Side-chain swaps in a minibinder against Immunity protein 26

The target was Immunity protein 26, possibly a single domain of it: MHTTNYYNTFIEVSEDCPVFESEIPQQKGDNKSVALLQFEMISHNPYKYTSDEVLFNIYVLRNNLSPNQKEKEKFFSKGQACLRASPLGKRYGWGIHFDENGRMALYNLDSPEYQKLKGDISLTHLKAMRNKRR

The starting design was a 66-residue minibinder: NMDDDDAEYLEFLIEFLIEYYIQRYIMVYLYRNGLVSEEQYQEYMAEINQDIEEAIEMIEFLLQSQ

In silico complex, binder last:
């Protein structure tokens, strides 16, 4: 079984993130984007959910499924996109901190809290996926 | 019936996959012609292949989350 979880990790925004301060993904139609669903679930529930829980919840919601163990096993039977590839860090300027239990919260790129986490040598540090290869 | 922002992100990821495959091909060419060291080649390929895999997985998530 695969997992998308990180532990004691700070995913910094991508090296070439196009914004200088975080942007909140906006709903433009009747359906919410993946970025908006990720933002809402994580930002409204700091340190409540793991990456696996957020991704499976979005999958279930968008496919109108009942969240059960059979569907969960099916979903994680192959590799799933880790939040390193999320638009949140790639394009929207959100850092993602994962605690020791893999539960996460979002941090605004231009905040003092972001800088504190970026400088915290006790964490594993990753960058969100680049927008372009060097 | 994909959300417009998801479609934009999908297009963005496809464009970046095309760029990543081109850069991977170029690195293979450089290595086979002795223009980069084994160490440079292995580090580059590990990094770019990870990015390719994660981009493909995000594309799949966008497509299967409809």
């Amino acid at each position: 079984m695969h997992t998308t979880n990180y532990y004691n990790t700070f995913i910094e925004v991508s090296e070439d993130c196009p914004v200088f301060e975080s942007e909140i993904p906006q709903q433009k139609g009747d359906n919410k984007s993946v970025a908006l669903l990720q933002f809402e679930m994580i930002s409204h529930n700091p340190y409540k959910y793991t990456s696996d829980e957020v991704l499976f919840n979005i999958y279930v919601l968008r496919n109108n499924l009942s969240p059960n163990q059979k569907e969960k096993e099916k979903f994680f039977s192959k590799g799933q996109a880790c939040l390193r590839a999320s638009p949140l860090g790639k394009r929207y300027g959100w850092g993602i901190h994962f605690d020791e239990n893999g539960r996460m919260a979002l941090y605004n790129l231009d905040s003092p809290e972001y800088q504190k986490l970026k400088g915290d040598i006790s964490l594993t540090h990753l960058k969100a996926m680049r927008n372009k290869r060097r | 019936n994909m959300d417009d922002d998801d479609a934009e992100y999908l297009e963005f990821l496809i464009e970046f996959l095309i760029e990543y495959y081109i850069q991977r091909y170029i690195m293979v060419y450089l290595y086979r012609n002795g223009l980069v060291s084994e160490e440079q080649y292995q580090e580059y390929m590990a990094e770019i292949n990870q990015d390719i895999e994660e981009a493909i997985e995000m594309i799949e998530f966008l497509l299967q989350s409809q």

All structures and binding outcomes here were computed, with no affinity measurements behind them. The binder laid two helices against a target surface rich in lysine and arginine, meeting it with a mix of acidic and hydrophobic side chains. Each design was made from the parent, meaning the best design up to that point.

The first design combined E57->H and F61->W in helix 2. E57 had rested on the target's G79, Q80 and A81, and F61 on its V34, L55, I58 and F75. The pair came out behind in the prediction. Both new rings kept those neighbours, though the binder's Y9 and Y44 lost touch with target R91 and R133, respectively. Tryptophan may have fitted the hydrophobic patch less well, but the swaps were not tested separately.

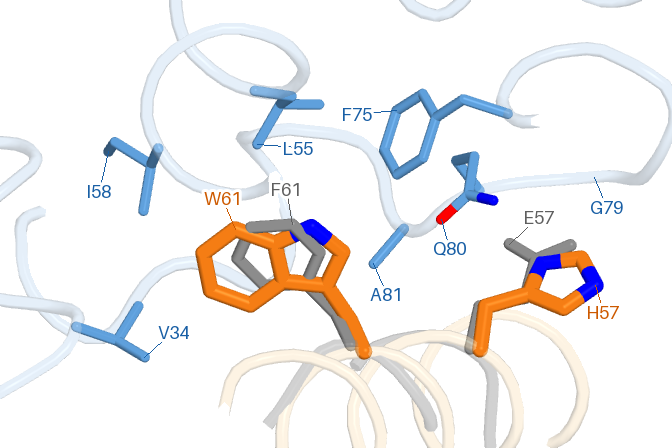
F61->W and E57->H by target V34, L55, I58, F75 and Q80, with old side chains gray, new ones orange and target residues blue. Here and below, any dashes link polar atoms that lie close in one sampled model; some don't hold up in repeat predictions, and the text doesn't count them.

Q40->E changed a helix 2 residue that had no lasting contact with the target. Predicted binding stayed about level. The glutamate found no partner either, and was probably too distant for its charge to matter.

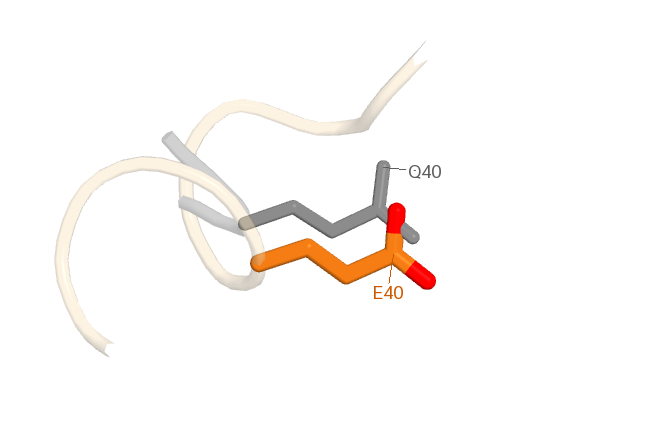
Q40->E, with no target residue near enough to draw.

Next, D6->Q and E47->Q neutralized two acids. D6, in helix 1, had lain against target S33 and V34, hydrogen-bonded to the V34 backbone and formed a salt bridge with R62. E47, in helix 2, had paired with target R133. The predicted loss was large. The binder could no longer be placed reliably, perhaps because amides cannot replace the charge pairing at either site.

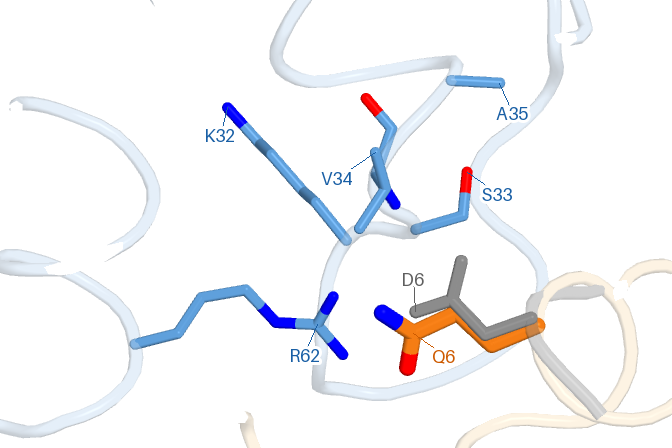
D6->Q laid onto the earlier design's pose, beside target S33, V34 and R62.

E54->I replaced a helix 2 glutamate that had formed a salt bridge with target R84. The prediction hardly moved. Isoleucine settled against target C82, A85 and M129, while the binder's E8 and Y9 lost contact with target R91. New hydrophobic contact may have offset the lost charge pairing.

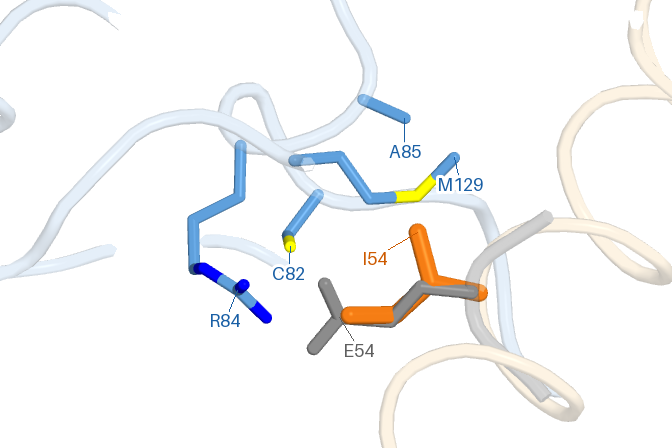
E54->I among target C82, R84, A85 and M129.

A55->F enlarged a helix 2 alanine that had sat against target M129. This design was expected to be a much weaker binder. No dependable bound arrangement emerged, which suggested that there was too little room for a phenyl ring.

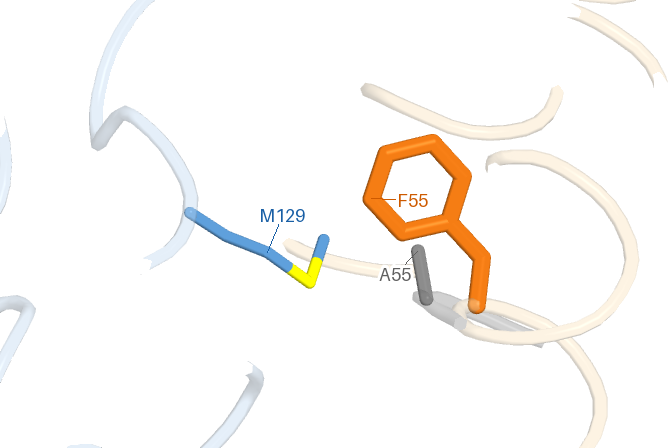
A55->F next to target M129.

Q64->Y and Q66->D altered the binder's C-terminal end. Q64 had touched target Y59 and made a backbone hydrogen bond to N63, while Q66 had only grazed target R62 and N63. The design roughly tied with the parent in the prediction. Y64 leaned on target R62 and D66 made no lasting contact. Contacts elsewhere were both gained and lost, and may have balanced out.

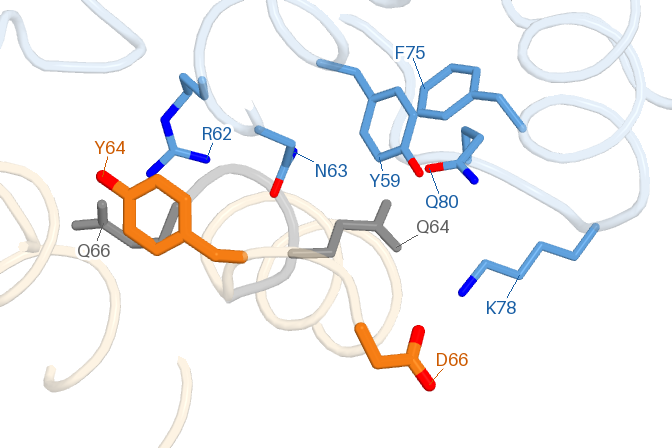
Q64->Y and Q66->D near target Y59, R62 and N63.

In the N-terminal loop, D3->A trimmed a residue that had rested on target S33. Expected binding was essentially unchanged. Alanine kept that contact and added target N31, which also gained a backbone hydrogen bond from the binder's N1. The charge at position 3 appeared dispensable.

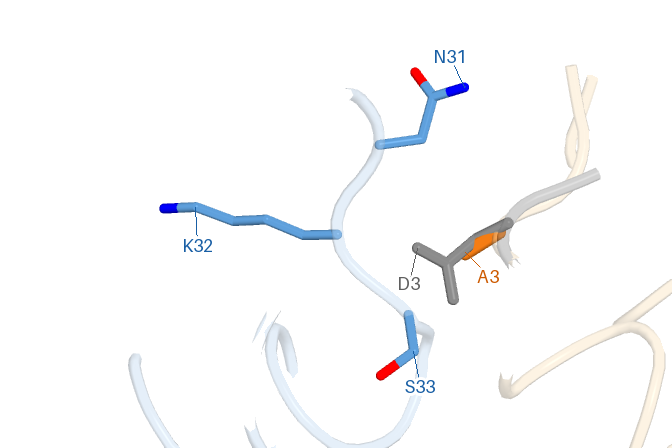
D3->A beside target N31, K32 and S33.

E60->Q removed the helix 2 charge that had paired with target K78. The design came out about even in the prediction. Q60 held no target residue, and the binder's F12 picked up target K90. The salt bridge was probably worth little, as is common for ion pairs exposed to water.

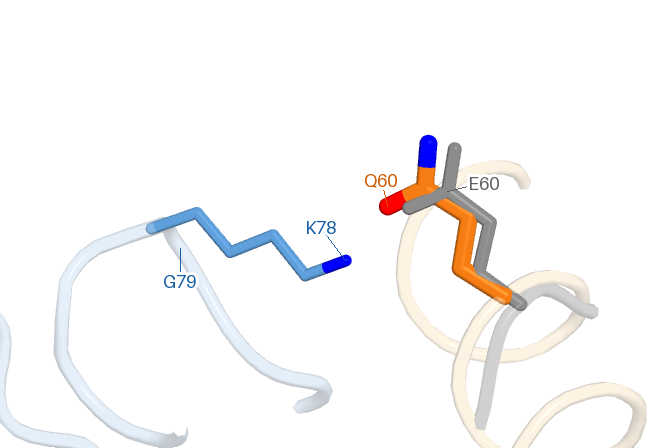
E60->Q near target K78 and G79.

D6->G came together with E60->R, removing the side chain that had engaged target S33, V34 and R62 and reversing the charge facing target K78. A large predicted loss followed, and the binder's position became uncertain. Glycine could have cost both the D6 contacts and some helix stability, while arginine could have repelled the target's lysine.

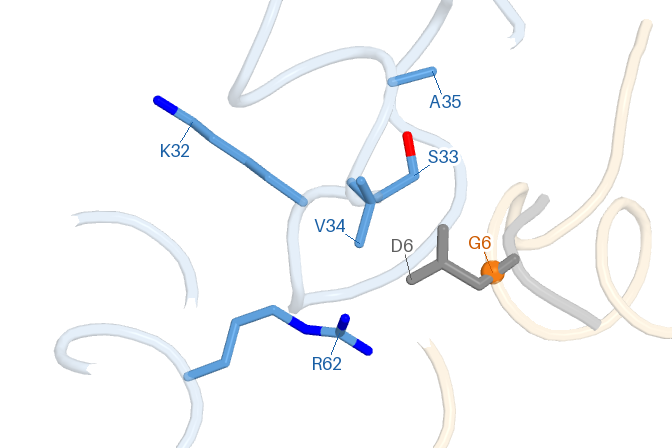
D6->G with target S33, V34 and R62.

F16->N put a small amide in place of a helix 1 ring that had touched target N131. There was no appreciable predicted change. Asparagine only brushed target K90, R130 and N131, so the ring seemed to contribute little in this parent.

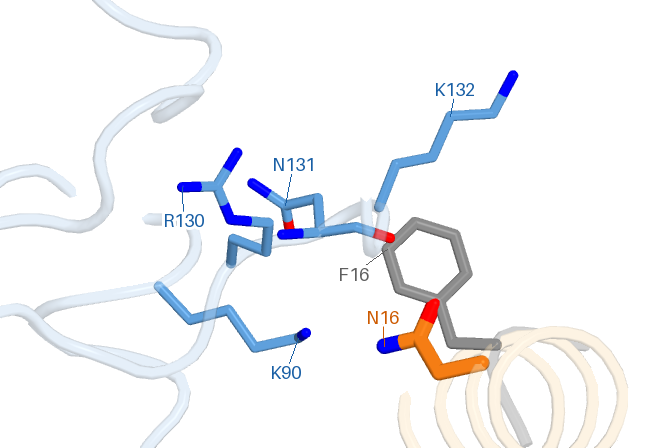
F16->N near target K90, R130, N131 and K132.

D3->Q and Q66->E changed both ends of the binder, where D3 had contacted target S33 and Q66 had skimmed target R62 and N63. The result was expected to be a weaker binder. Q3 kept the S33 contact and hydrogen-bonded to the target's N31 backbone, while E66 had no regular partner. These contacts did not explain the loss.

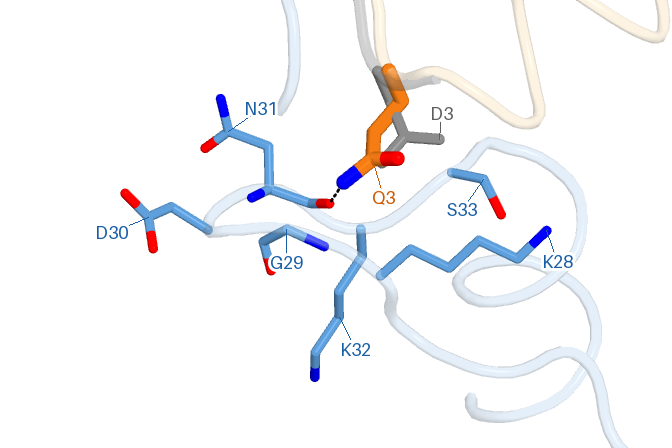
D3->Q along the target loop from K28 to S33.

Another design joined D3->P with F16->L, at positions that had touched target S33 and N131, respectively. It fell behind the parent in the prediction. Proline met target N31, K32, S33 and R62, leucine shifted to target K132, and the binder's E8 lost its salt bridge to target R91. Proline may have constrained the loop unfavorably, though its effect could not be separated from leucine's.

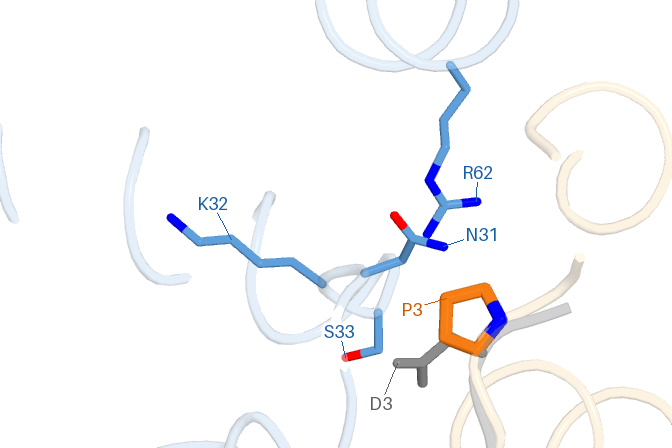
D3->P beside target N31, K32, S33 and R62.

E8->D shortened the helix 1 acid that had paired with target R91. Predicted binding held about steady. Aspartate apparently could not reach the arginine, which suggested that this salt bridge was expendable.

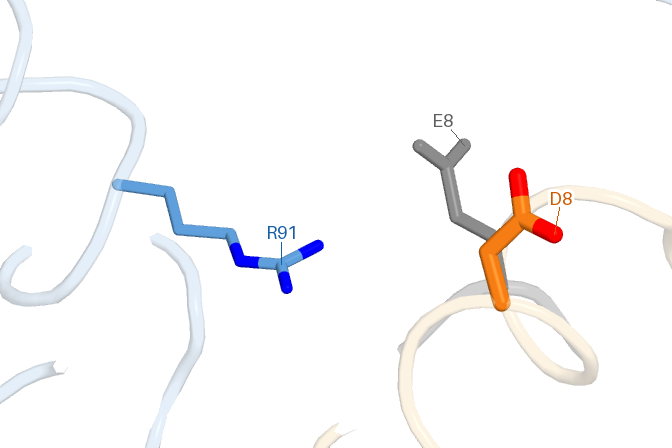
E8->D with target R91.

F61->H changed the ring that had nestled among target V34, L55, I58 and F75. The design came out far behind in the prediction, with no trustworthy placement on the target. Histidine, being smaller and more polar, was probably a poor match for that wholly hydrophobic group.

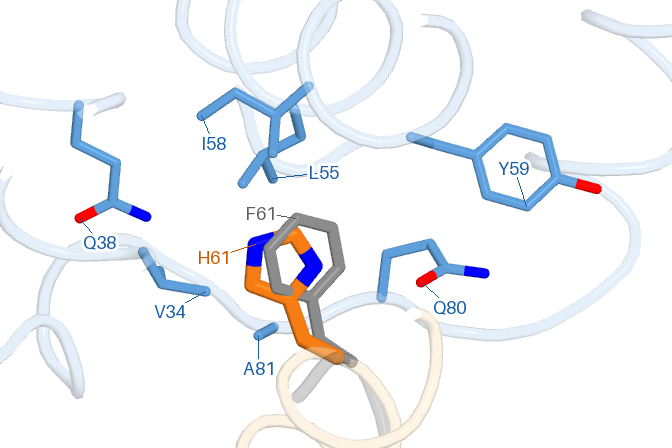
F61->H among target V34, L55, I58 and Y59.

Y9->W was made on a parent that was still the starting design. In helix 1, Y9 had hydrogen-bonded to the target's A85 backbone and lain against P87, K90 and R91. The swap brought a predicted gain and was carried forward. W9 kept the hydrogen bond and contacted target S86, P87 and K90, and the binder's F12 also reached K90. The indole likely covered this surface better while still offering a hydrogen-bond donor.

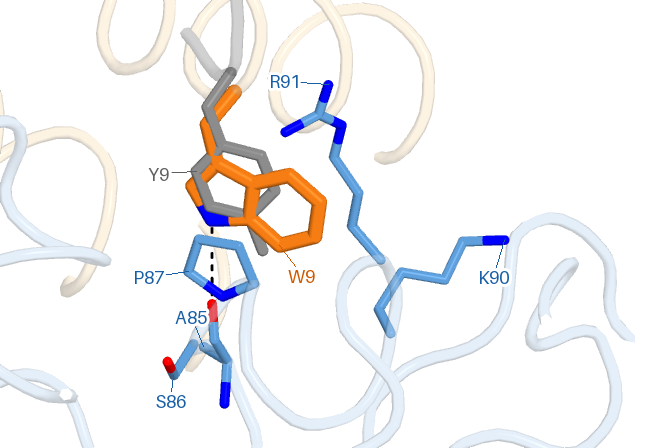
Y9->W against target A85, S86, P87, K90 and R91.

F16->W and I48->Q were applied to the W9 parent, in which F16 had touched target M129 and R130, and I48, in helix 2, had touched target R133. The prediction showed a large loss. W16 stayed on M129 and hydrogen-bonded to the R130 backbone, but Q48 lost contact with the target. Added bulk at position 16 or a polar group at 48 could have outweighed the new bond.

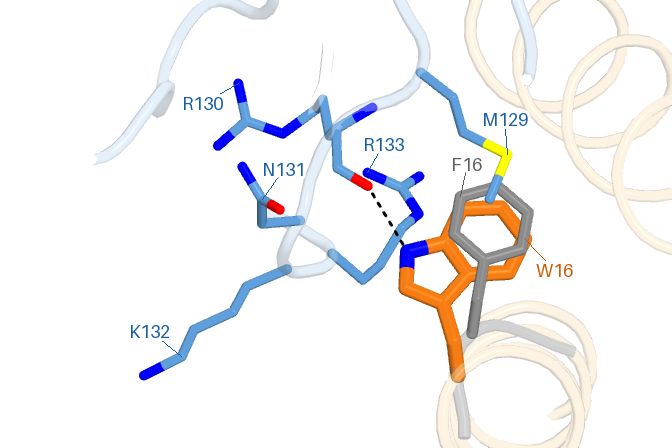
F16->W alongside target M129 through R133.

E54->Q and E57->W replaced two helix 2 acids. E54 had paired with target R84 and touched M129, and E57 had lain along target G79, Q80 and A81. This design was expected to be a stronger binder and became the parent, with both swaps joining W9. Q54 hydrogen-bonded to the target's C82 backbone and touched C82 and M129, while W57 kept the glutamate's neighbours. The binder's F61 lost target L55, and its Q64 lost the bond to target N63. The new hydrogen bond, a broad ring over small loop residues, or both may have supplied the gain.

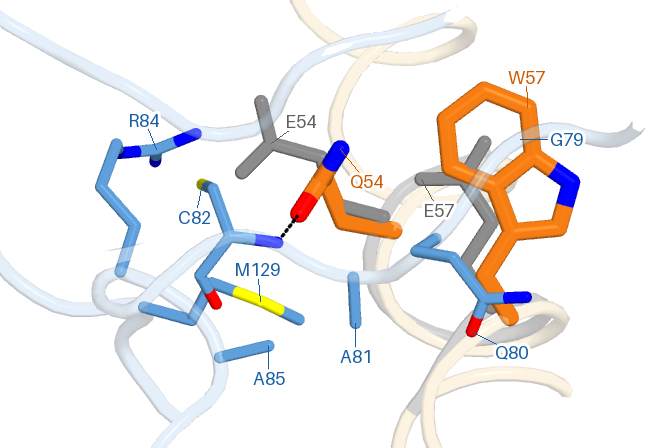
E54->Q and E57->W by target G79, Q80, A81, C82, R84 and M129.

I48->V shortened the side chain that had rested against target R133. The design and its parent were about equal in the prediction. Valine made only glancing contact with the arginine, so a close fit there seemed unnecessary.

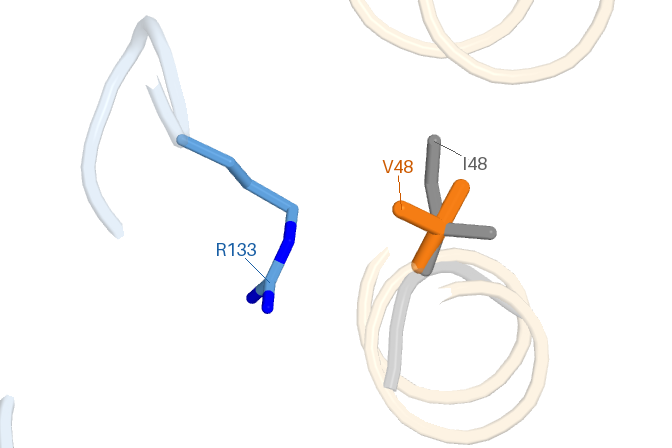
I48->V next to target R133.

D6->N was paired with D51->S. D6 had engaged target S33, V34 and R62, and D51, in helix 2, had formed salt bridges with target R84 and R133. The design was expected to be a far weaker binder, and no reliable complex was obtained. Asparagine nearly preserves aspartate's shape, so lost charge at one or both sites was a plausible cause.

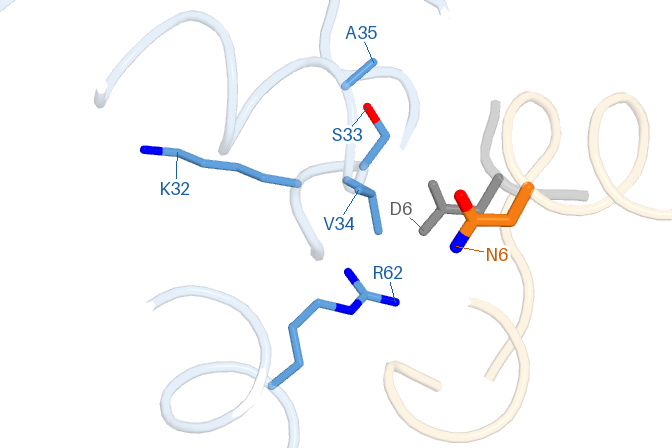
D6->N beside target S33, V34, A35 and R62.

The best design carried Y9->W, E54->Q and E57->W, and came out far ahead of the start in the prediction, with a confidently modelled interface: NMDDDDAEWLEFLIEFLIEYYIQRYIMVYLYRNGLVSEEQYQEYMAEINQDIEQAIWMIEFLLQSQ

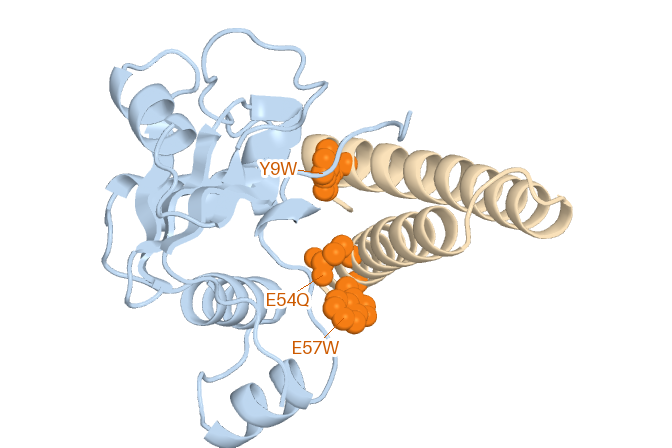
The final complex, with the target pale blue, the binder pale orange and the side chains from Y9->W, E54->Q and E57->W as orange spheres.

Overall, the predictions favored well-fitted aromatic rings. Binder position 61 did best with phenylalanine against the target's hydrophobic patch around V34, I58 and F75. Position 9 preferred tryptophan, which covered target P87 and K90 and bonded to the A85 backbone. Glutamine at 54 and tryptophan at 57 were favored as a pair along the target's G79 to C82 loop.

The predictions also favored keeping the binder's D6 facing target R62 and the V34 backbone, and its E47 and D51 facing the target's arginines. Every design that replaced D6 suffered a large predicted loss, although each included a second swap, so no single acid was shown to be essential. By contrast, the acids at binder positions 3, 8 and 60 each tolerated a lone swap.

The clearest things to avoid were bulk at binder position 55, where alanine sat against target M129, and a polar ring at 61. Position 16 tolerated asparagine and position 48 valine, but the predictions strongly disfavored tryptophan at 16 combined with glutamine at 48.